# Nanobody substitutions against a Macrococcus YjcQ family protein

The target was a YjcQ family protein from Macrococcus, possibly a single domain of it.

Target sequence: MDKNLVFKILEAINNGEEKYFNDFNVDKEEYAKHLRLIEEEGLAKGILLKYASNQPLIASIKHASITLKGLEFIGK

Starting nanobody (VHH): QVQLVESGGGLVQAGGSLRLSCAASGSISSISVVGWYRQAPGKERELVAAIFIKTGRTYYADSVKGRFTISRDNAKNTVYLQMNSLKPEDTAVYYCAATVSGAASAYWGQGTQVTVSS

Predicted structure:
């Protein structure tokens, strides 16, 4: 788990920013992996992930919202 | 190991005010962030406000900015949610929640009902 990437994704969610994998200089598979971890750890809700043939088809934070645990993670 | 008890809910007319309290007890020294969630019937629970216990920094959902104020009294281990200019859409069960350093899950209170009549 890249904690710096998780931090940046959560900051974007907290600020209501619509960002995608290329905004973080990672490929879509790495981005989707971190979005799944964020949801599994309860750091944010409303992340949209869809897969086809074991590859991420959709990976979006557009409608995501931060949780109390997510706020604790980023310290803000 | 942390207990949270909400109080202050009730019935209020639109435009009115309520103050919710969340009193913490138990192993409270490691509490990091305290917040209020709400859940209206048929809807998912949403975070409406939070406060960092050590710094006093706050978070507000857009739907409550300017109307709700979260504050803390560390001497009483209590967090408050002042709710002003209440609207019928604020009707929900309000839950206090707290994070504890090193804990996997947040701690939750039992909830207090807020009903805003038009």

Numbering is sequential along each chain, not by an antibody scheme. The target site comprised helical residues Asn14, Leu68, Lys69, Leu71, Glu72 and Ile74, and loop residues Lys45, Ile66, Thr67, Gly75 and Lys76. The starting nanobody, the first incumbent, met it with its framework and all three CDR loops. All structures and binding changes came from computation, not experiment.

## Round 1: Val33Thr + Thr99Asn

Val33Thr + Thr99Asn was predicted to destabilize the complex greatly. In CDR1, Thr33 kept valine's contacts and added hydrogen bonding to target Glu72. In CDR3, Asn99 lost threonine's hydrogen bond to that glutamate and its contact with target Lys69. The new polar contacts apparently could not compensate.

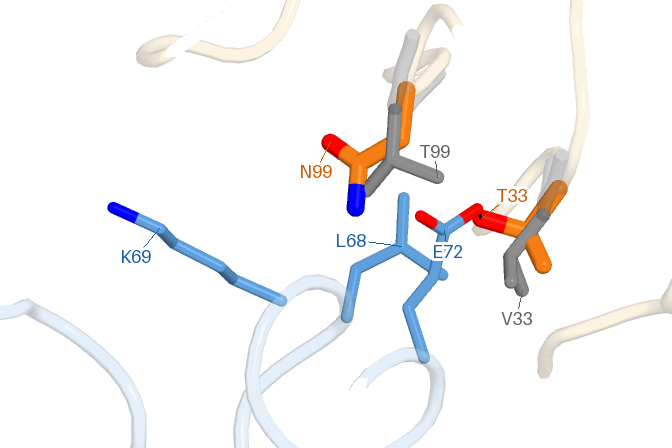
Val33Thr + Thr99Asn, with old side chains gray, new ones orange, and target Leu68, Lys69 and Glu72 blue. Throughout, dashed lines are the polar contacts of just the one model drawn; a bond that most other predictions lack is treated as absent in the text.

## Round 2: Phe52Met

Phe52Met, in CDR2, was computed to be unfavorable. Methionine still reached target Leu71, Gly75 and Lys76, but binder Val33 separated from target Leu68, and binder Thr99 from target Glu72. A flexible chain may have seated the nanobody less well than a rigid ring.

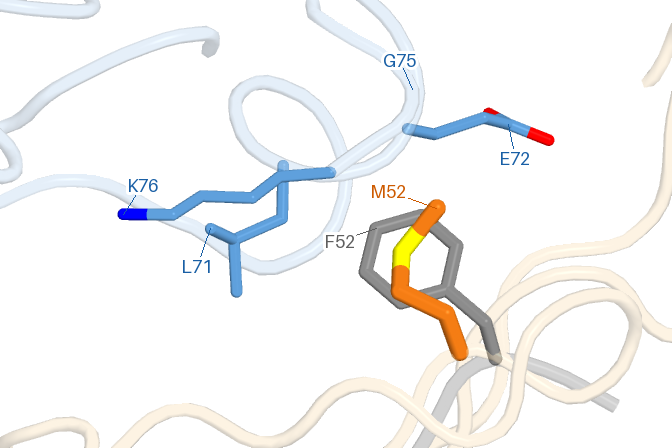
Phe52Met beside target Leu71, Glu72, Gly75 and Lys76.

## Round 3: Thr99Val + Ser105His

Thr99Val + Ser105His left predicted stability about unchanged and was not kept. Valine, shaped like threonine, preserved CDR3 packing against target Leu68, Lys69 and Glu72 without the hydrogen bond, suggesting that bond was dispensable. Binder Ser105 had only grazed target Lys69, and histidine found no lasting partner.

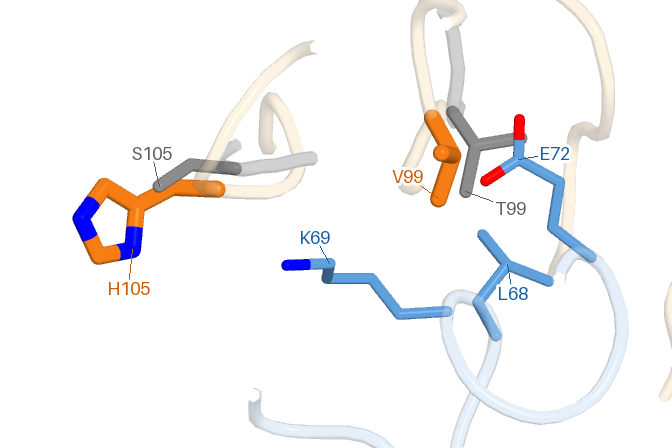
Thr99Val + Ser105His with target Leu68, Lys69 and Glu72.

## Round 4: Phe52Leu

Phe52Leu was predicted to destabilize the complex. Leucine retained target Gly75 but lost Leu71 and Lys76, and binder Val33 and Thr99 again shed contacts. Hydrophobicity without the ring's breadth seemed insufficient.

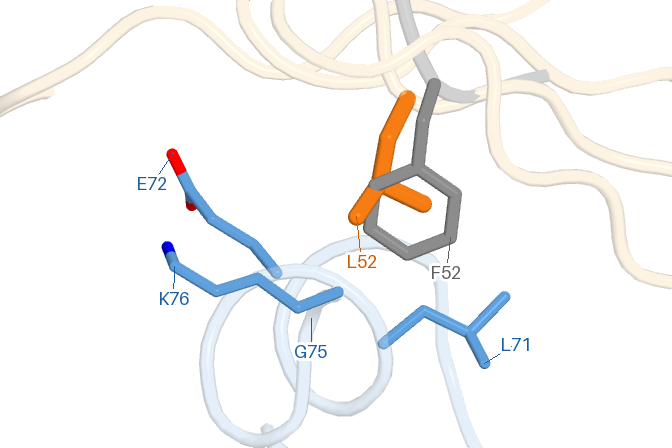
Phe52Leu near target Leu71, Glu72, Gly75 and Lys76.

## Round 5: Arg57Tyr

Arg57Tyr, in CDR2, was computed to be favorable, and the variant became the incumbent. Arginine had hydrogen-bonded to the backbone of target Lys76. Tyrosine lay against that lysine instead, while binder Thr55 gained packing there and took over the backbone bond. Removing a positive charge beside a lysine may also have helped.

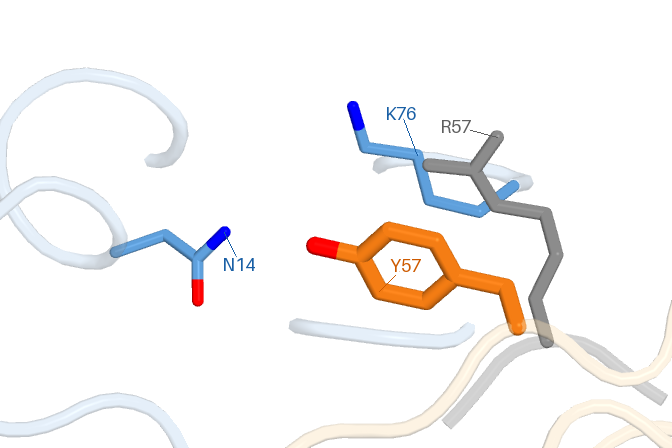
Arg57Tyr with target Asn14 and Lys76.

## Round 6: Ala97Trp

A large destabilization was predicted for Ala97Trp. This CDR3 alanine had made only glancing contact with target Leu68. The variant could not be placed reliably on the target, so its contacts were unknown, but there was probably no room for an indole ring.

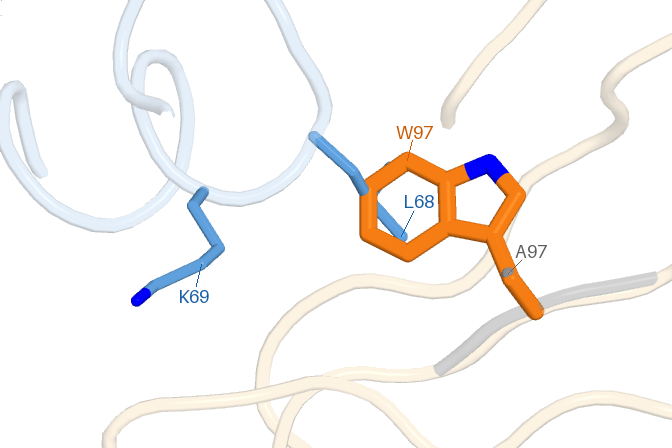
Ala97Trp laid onto the incumbent's pose, near target Leu68 and Lys69.

## Round 7: Val33Thr + Tyr57Arg

Val33Thr + Tyr57Arg was computed to be strongly unfavorable. Binder Val33 had rested against target Leu68 and Glu72, and binder Tyr57 against target Lys76, but the variant gave no trustworthy arrangement. Restoring arginine made this the starting design with only Val33Thr, which suggested that a hydroxyl was poorly tolerated beside the target leucine.

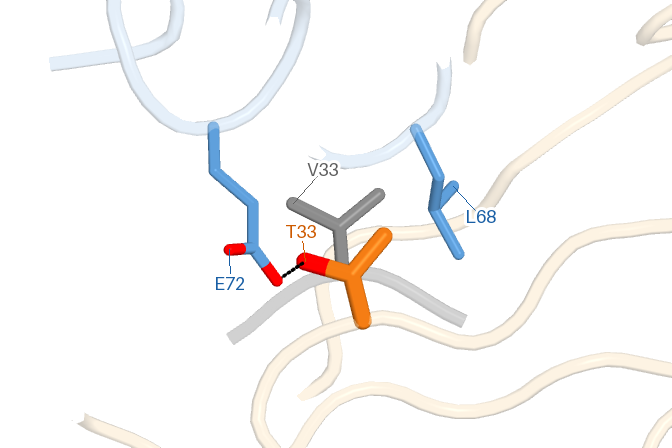
Val33Thr beside target Leu68 and Glu72.

## Round 8: Tyr59Val + Thr99Tyr

Tyr59Val + Thr99Tyr was computed to be roughly neutral, so the incumbent stayed. In CDR2, Val59 gave up tyrosine's packing against target Ile66 and Leu71, and framework residues Tyr37, Arg45 and Leu47 also lost interactions. Binder Tyr99 kept threonine's packing without its hydrogen bond, while binder Ser32 and Ser101 gained bonds to target Glu72. Gains and losses may have cancelled.

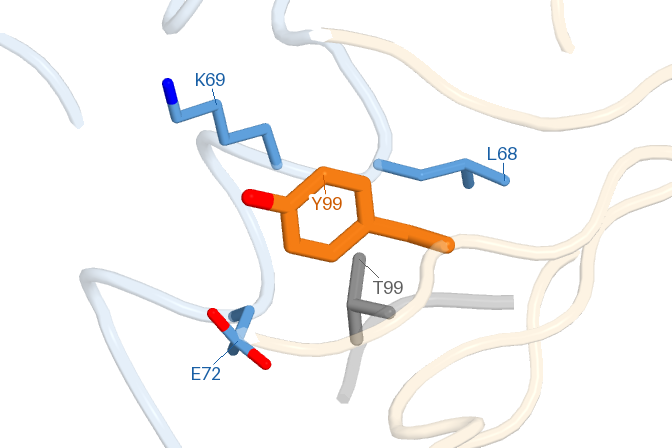
Thr99Tyr with target Leu68, Lys69 and Glu72.

## Round 9: Tyr57Phe

Tyr57Phe was predicted to destabilize the complex. Phenylalanine lay against target Lys76 as tyrosine had, and no other contact changed. The hydroxyl appeared to matter, though the contacts did not show why.

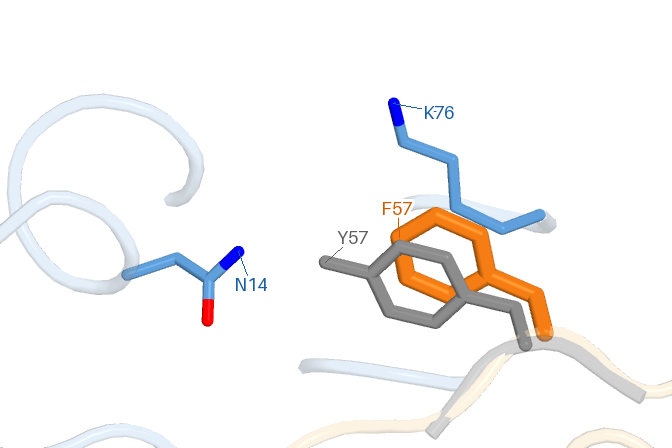
Tyr57Phe near target Asn14 and Lys76.

## Round 10: Val33Ile + Tyr59Phe

Together, Val33Ile + Tyr59Phe were computed to be unfavorable. Binder Ile33 traded target Leu68 for Leu71, while binder Phe59 kept tyrosine's partners and added target Asn14. Despite other gains, CDR3 lost its hydrogen bonds to target Lys69 and Glu72. These conservative substitutions may have shifted the nanobody at that loop's expense.

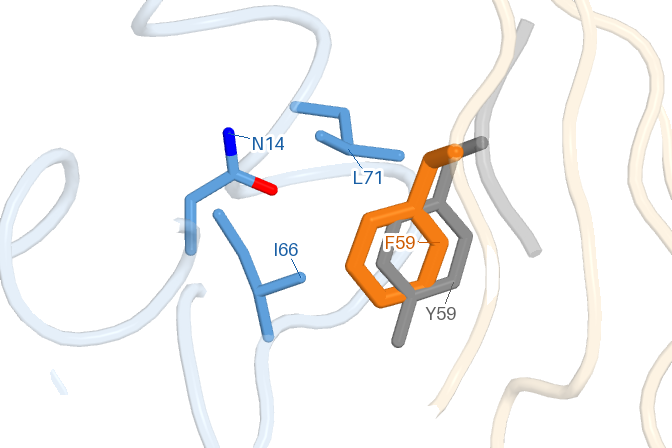
Tyr59Phe with target Asn14, Ile66 and Leu71.

## Round 11: Gly35Asn

Gly35Asn, in CDR1, was predicted to destabilize the complex severely. Glycine had just brushed target Leu68, and no dependable binding mode emerged with asparagine. The absence of a side chain probably left space that the leucine needed.

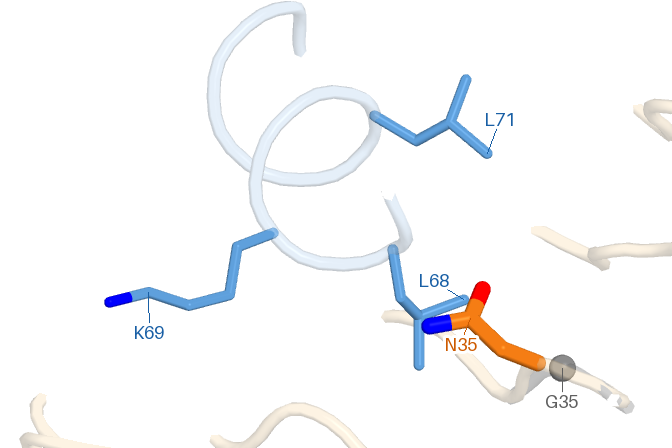
Gly35Asn laid onto the incumbent's pose, near target Leu68, Lys69 and Leu71.

## Round 12: Gly35Asn + Phe52Trp

Gly35Asn + Phe52Trp was computed to be highly unfavorable. Placement was again uncertain, leaving it unknown whether tryptophan could cover target Leu71, Gly75 and Lys76 as phenylalanine had. Because Gly35Asn alone had fared similarly, the round said little about tryptophan.

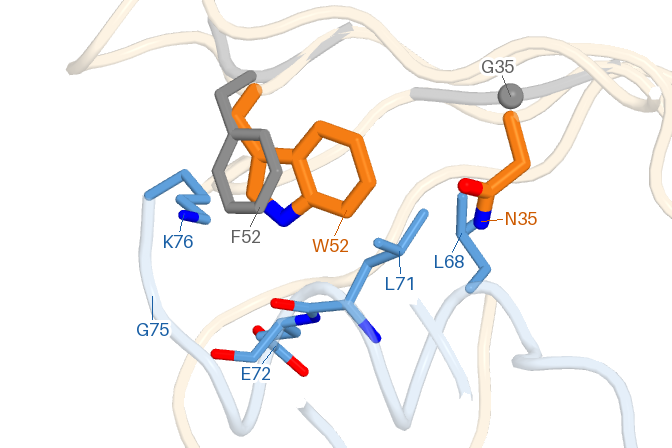
Gly35Asn + Phe52Trp laid onto the incumbent's pose, with target Leu68, Leu71, Glu72, Gly75 and Lys76.

## Round 13: Ala50Ser + Ala97Lys

For Ala50Ser + Ala97Lys, the predicted destabilization was large. Both alanines had lightly touched target Leu68, with Ala50 of CDR2 also near target Leu71. The variant yielded no credible complex. Burying a hydroxyl or a charge against leucines would plausibly be costly, though neither substitution was tested alone.

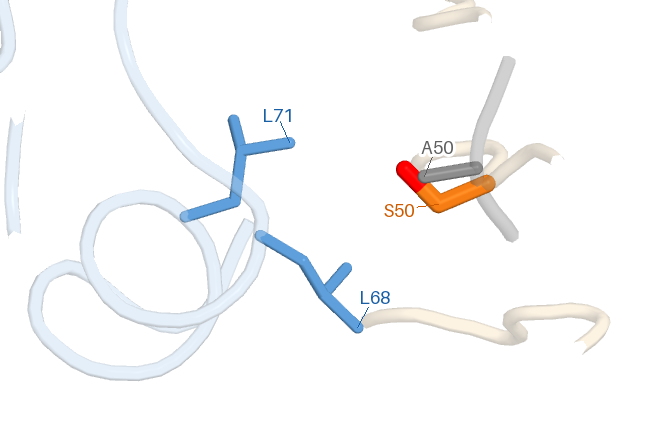
Ala50Ser beside target Leu68 and Leu71.

## Round 14: Ala50Met + Thr55Gln

Ala50Met + Thr55Gln was computed to be very unfavorable, and its contacts could not be assigned with confidence. Methionine may have crowded the target leucines that alanine had skimmed, or glutamine may have broken threonine's hydrogen bond to the backbone of target Lys76.

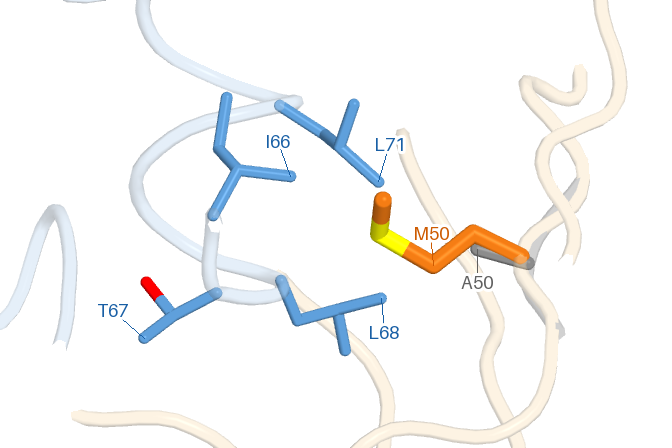
Ala50Met laid onto the incumbent's pose, with target Ile66, Thr67, Leu68 and Leu71.

## Round 15: Ser32Lys + Phe52Tyr

Ser32Lys + Phe52Tyr was predicted to stabilize the complex, and both joined Arg57Tyr in the incumbent. Binder Tyr52 preserved the ring's contacts and added a hydrogen bond to the backbone of target Leu71. In CDR1, Lys32 touched target Glu72 as serine had, possibly with added charge attraction, although no salt bridge appeared. Binder Thr99 lost its hydrogen bond to that glutamate. Either substitution, or both, could have supplied the gain.

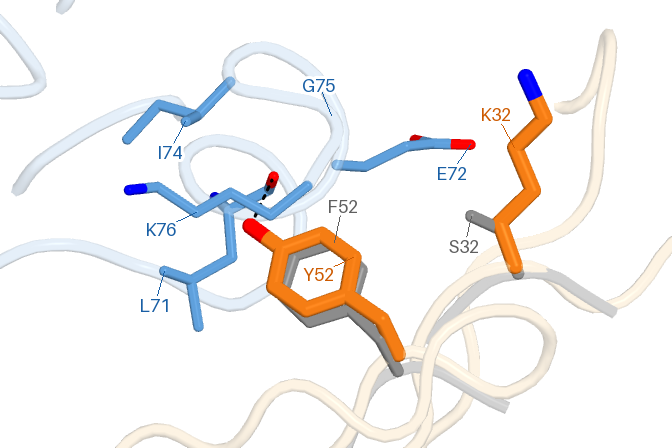
Ser32Lys + Phe52Tyr with target Leu71, Glu72, Ile74, Gly75 and Lys76.

## Round 16: Thr99Tyr

On its own, Thr99Tyr was computed to be unfavorable. Tyrosine still met target Leu68, Lys69 and Glu72, but the backbone of binder Ala104 lost its hydrogen bond to target Lys69. The ring may have displaced CDR3. Its neutral showing in round 8 had come alongside Tyr59Val and on an earlier incumbent, so context probably mattered.

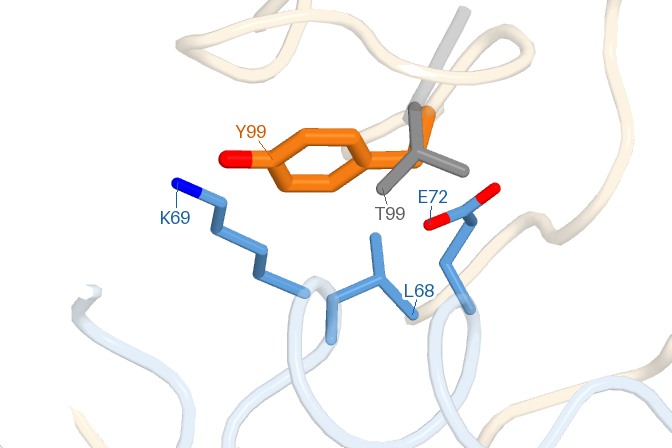
Thr99Tyr beside target Leu68, Lys69 and Glu72.

## Round 17: Thr99Tyr + Ser105Asp

Thr99Tyr + Ser105Asp was predicted to destabilize the complex. Binder Tyr99 kept threonine's partners, and Asp105, like serine, made no persistent target contact. The hydrogen bond from binder Ala104 survived this time, so its loss could not be a general explanation for tyrosine's cost. The contacts left this result unexplained.

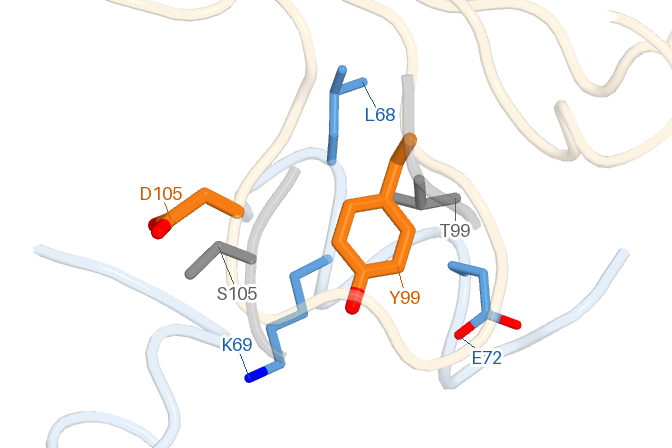
Thr99Tyr + Ser105Asp near target Leu68, Lys69 and Glu72.

## Round 18: Val100Trp + Ala104Trp

The CDR3 pair Val100Trp + Ala104Trp was computed to be unfavorable. Binder Trp100, like valine, scarcely reached target Glu72. Binder Trp104 replaced the backbone hydrogen bond to target Lys69 with packing, and binder Thr99 lost touch with that lysine. The added bulk seemed a poor exchange.

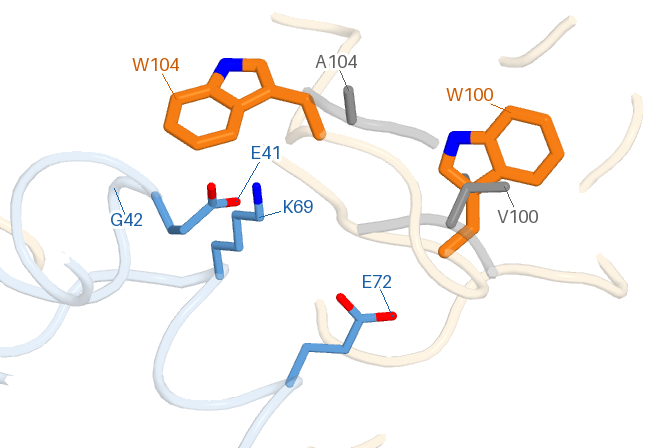
Val100Trp + Ala104Trp with target Glu41, Gly42, Lys69 and Glu72.

## Round 19: Thr55Ile

Thr55Ile was predicted to destabilize the complex sharply. Isoleucine remained against target Lys76 but lost the hydrogen bond to its backbone. Since both side chains are beta-branched and no other contact changed, threonine's hydroxyl was probably the important feature.

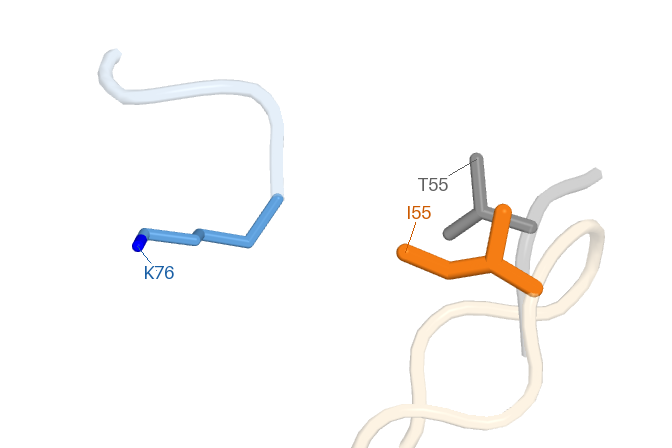
Thr55Ile beside target Lys76.

## The final design

The best design carried Ser32Lys + Phe52Tyr + Arg57Tyr. It was computed to be favorable relative to the start, and its interface was predicted with moderate confidence.

Final sequence: QVQLVESGGGLVQAGGSLRLSCAASGSISSIKVVGWYRQAPGKERELVAAIYIKTGYTYYADSVKGRFTISRDNAKNTVYLQMNSLKPEDTAVYYCAATVSGAASAYWGQGTQVTVSS

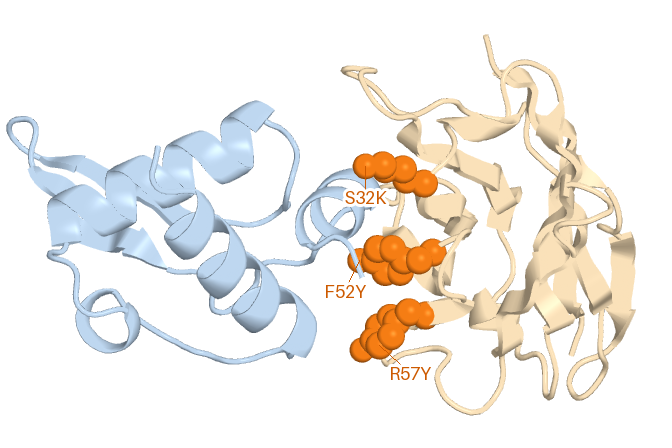
The final complex, with the target pale blue, the binder pale orange and side chains differing from the start as orange spheres.

## What the predictions favored

The clearest preferences lay in CDR2, facing target Leu71, Gly75 and Lys76. The predictions favored tyrosine at binder position 57 over arginine or phenylalanine, and a hydrogen-bonding threonine at 55. Position 52 did better with phenylalanine than with methionine or leucine, and best with tyrosine, tested only together with Lys32. The recurring pattern at 52 and 55 was packing combined with a hydrogen bond to the target backbone.

Around target Leu68, the predictions favored keeping the binder's small, nonpolar Val33, Gly35, Ala50 and Ala97, although position 50 was changed only in pairs. Compact threonine suited position 99, and valine seemed tolerated. The modelled interface also used binder Tyr59 against target Ile66 and Leu71, and the binder Ala104 backbone against target Lys69. In the framework, which was never varied, Tyr37 and Leu47 met target Leu68, while Glu44 formed a salt bridge and Arg45 a backbone hydrogen bond with target Lys45.

The predictions argued against adding bulk or polarity near target Leu68, enlarging CDR3 side chains to bulky aromatics, or removing the hydroxyls at binder positions 55 and 57. A small residue with little contact was not necessarily an opportunity, since it may have been leaving room for the target.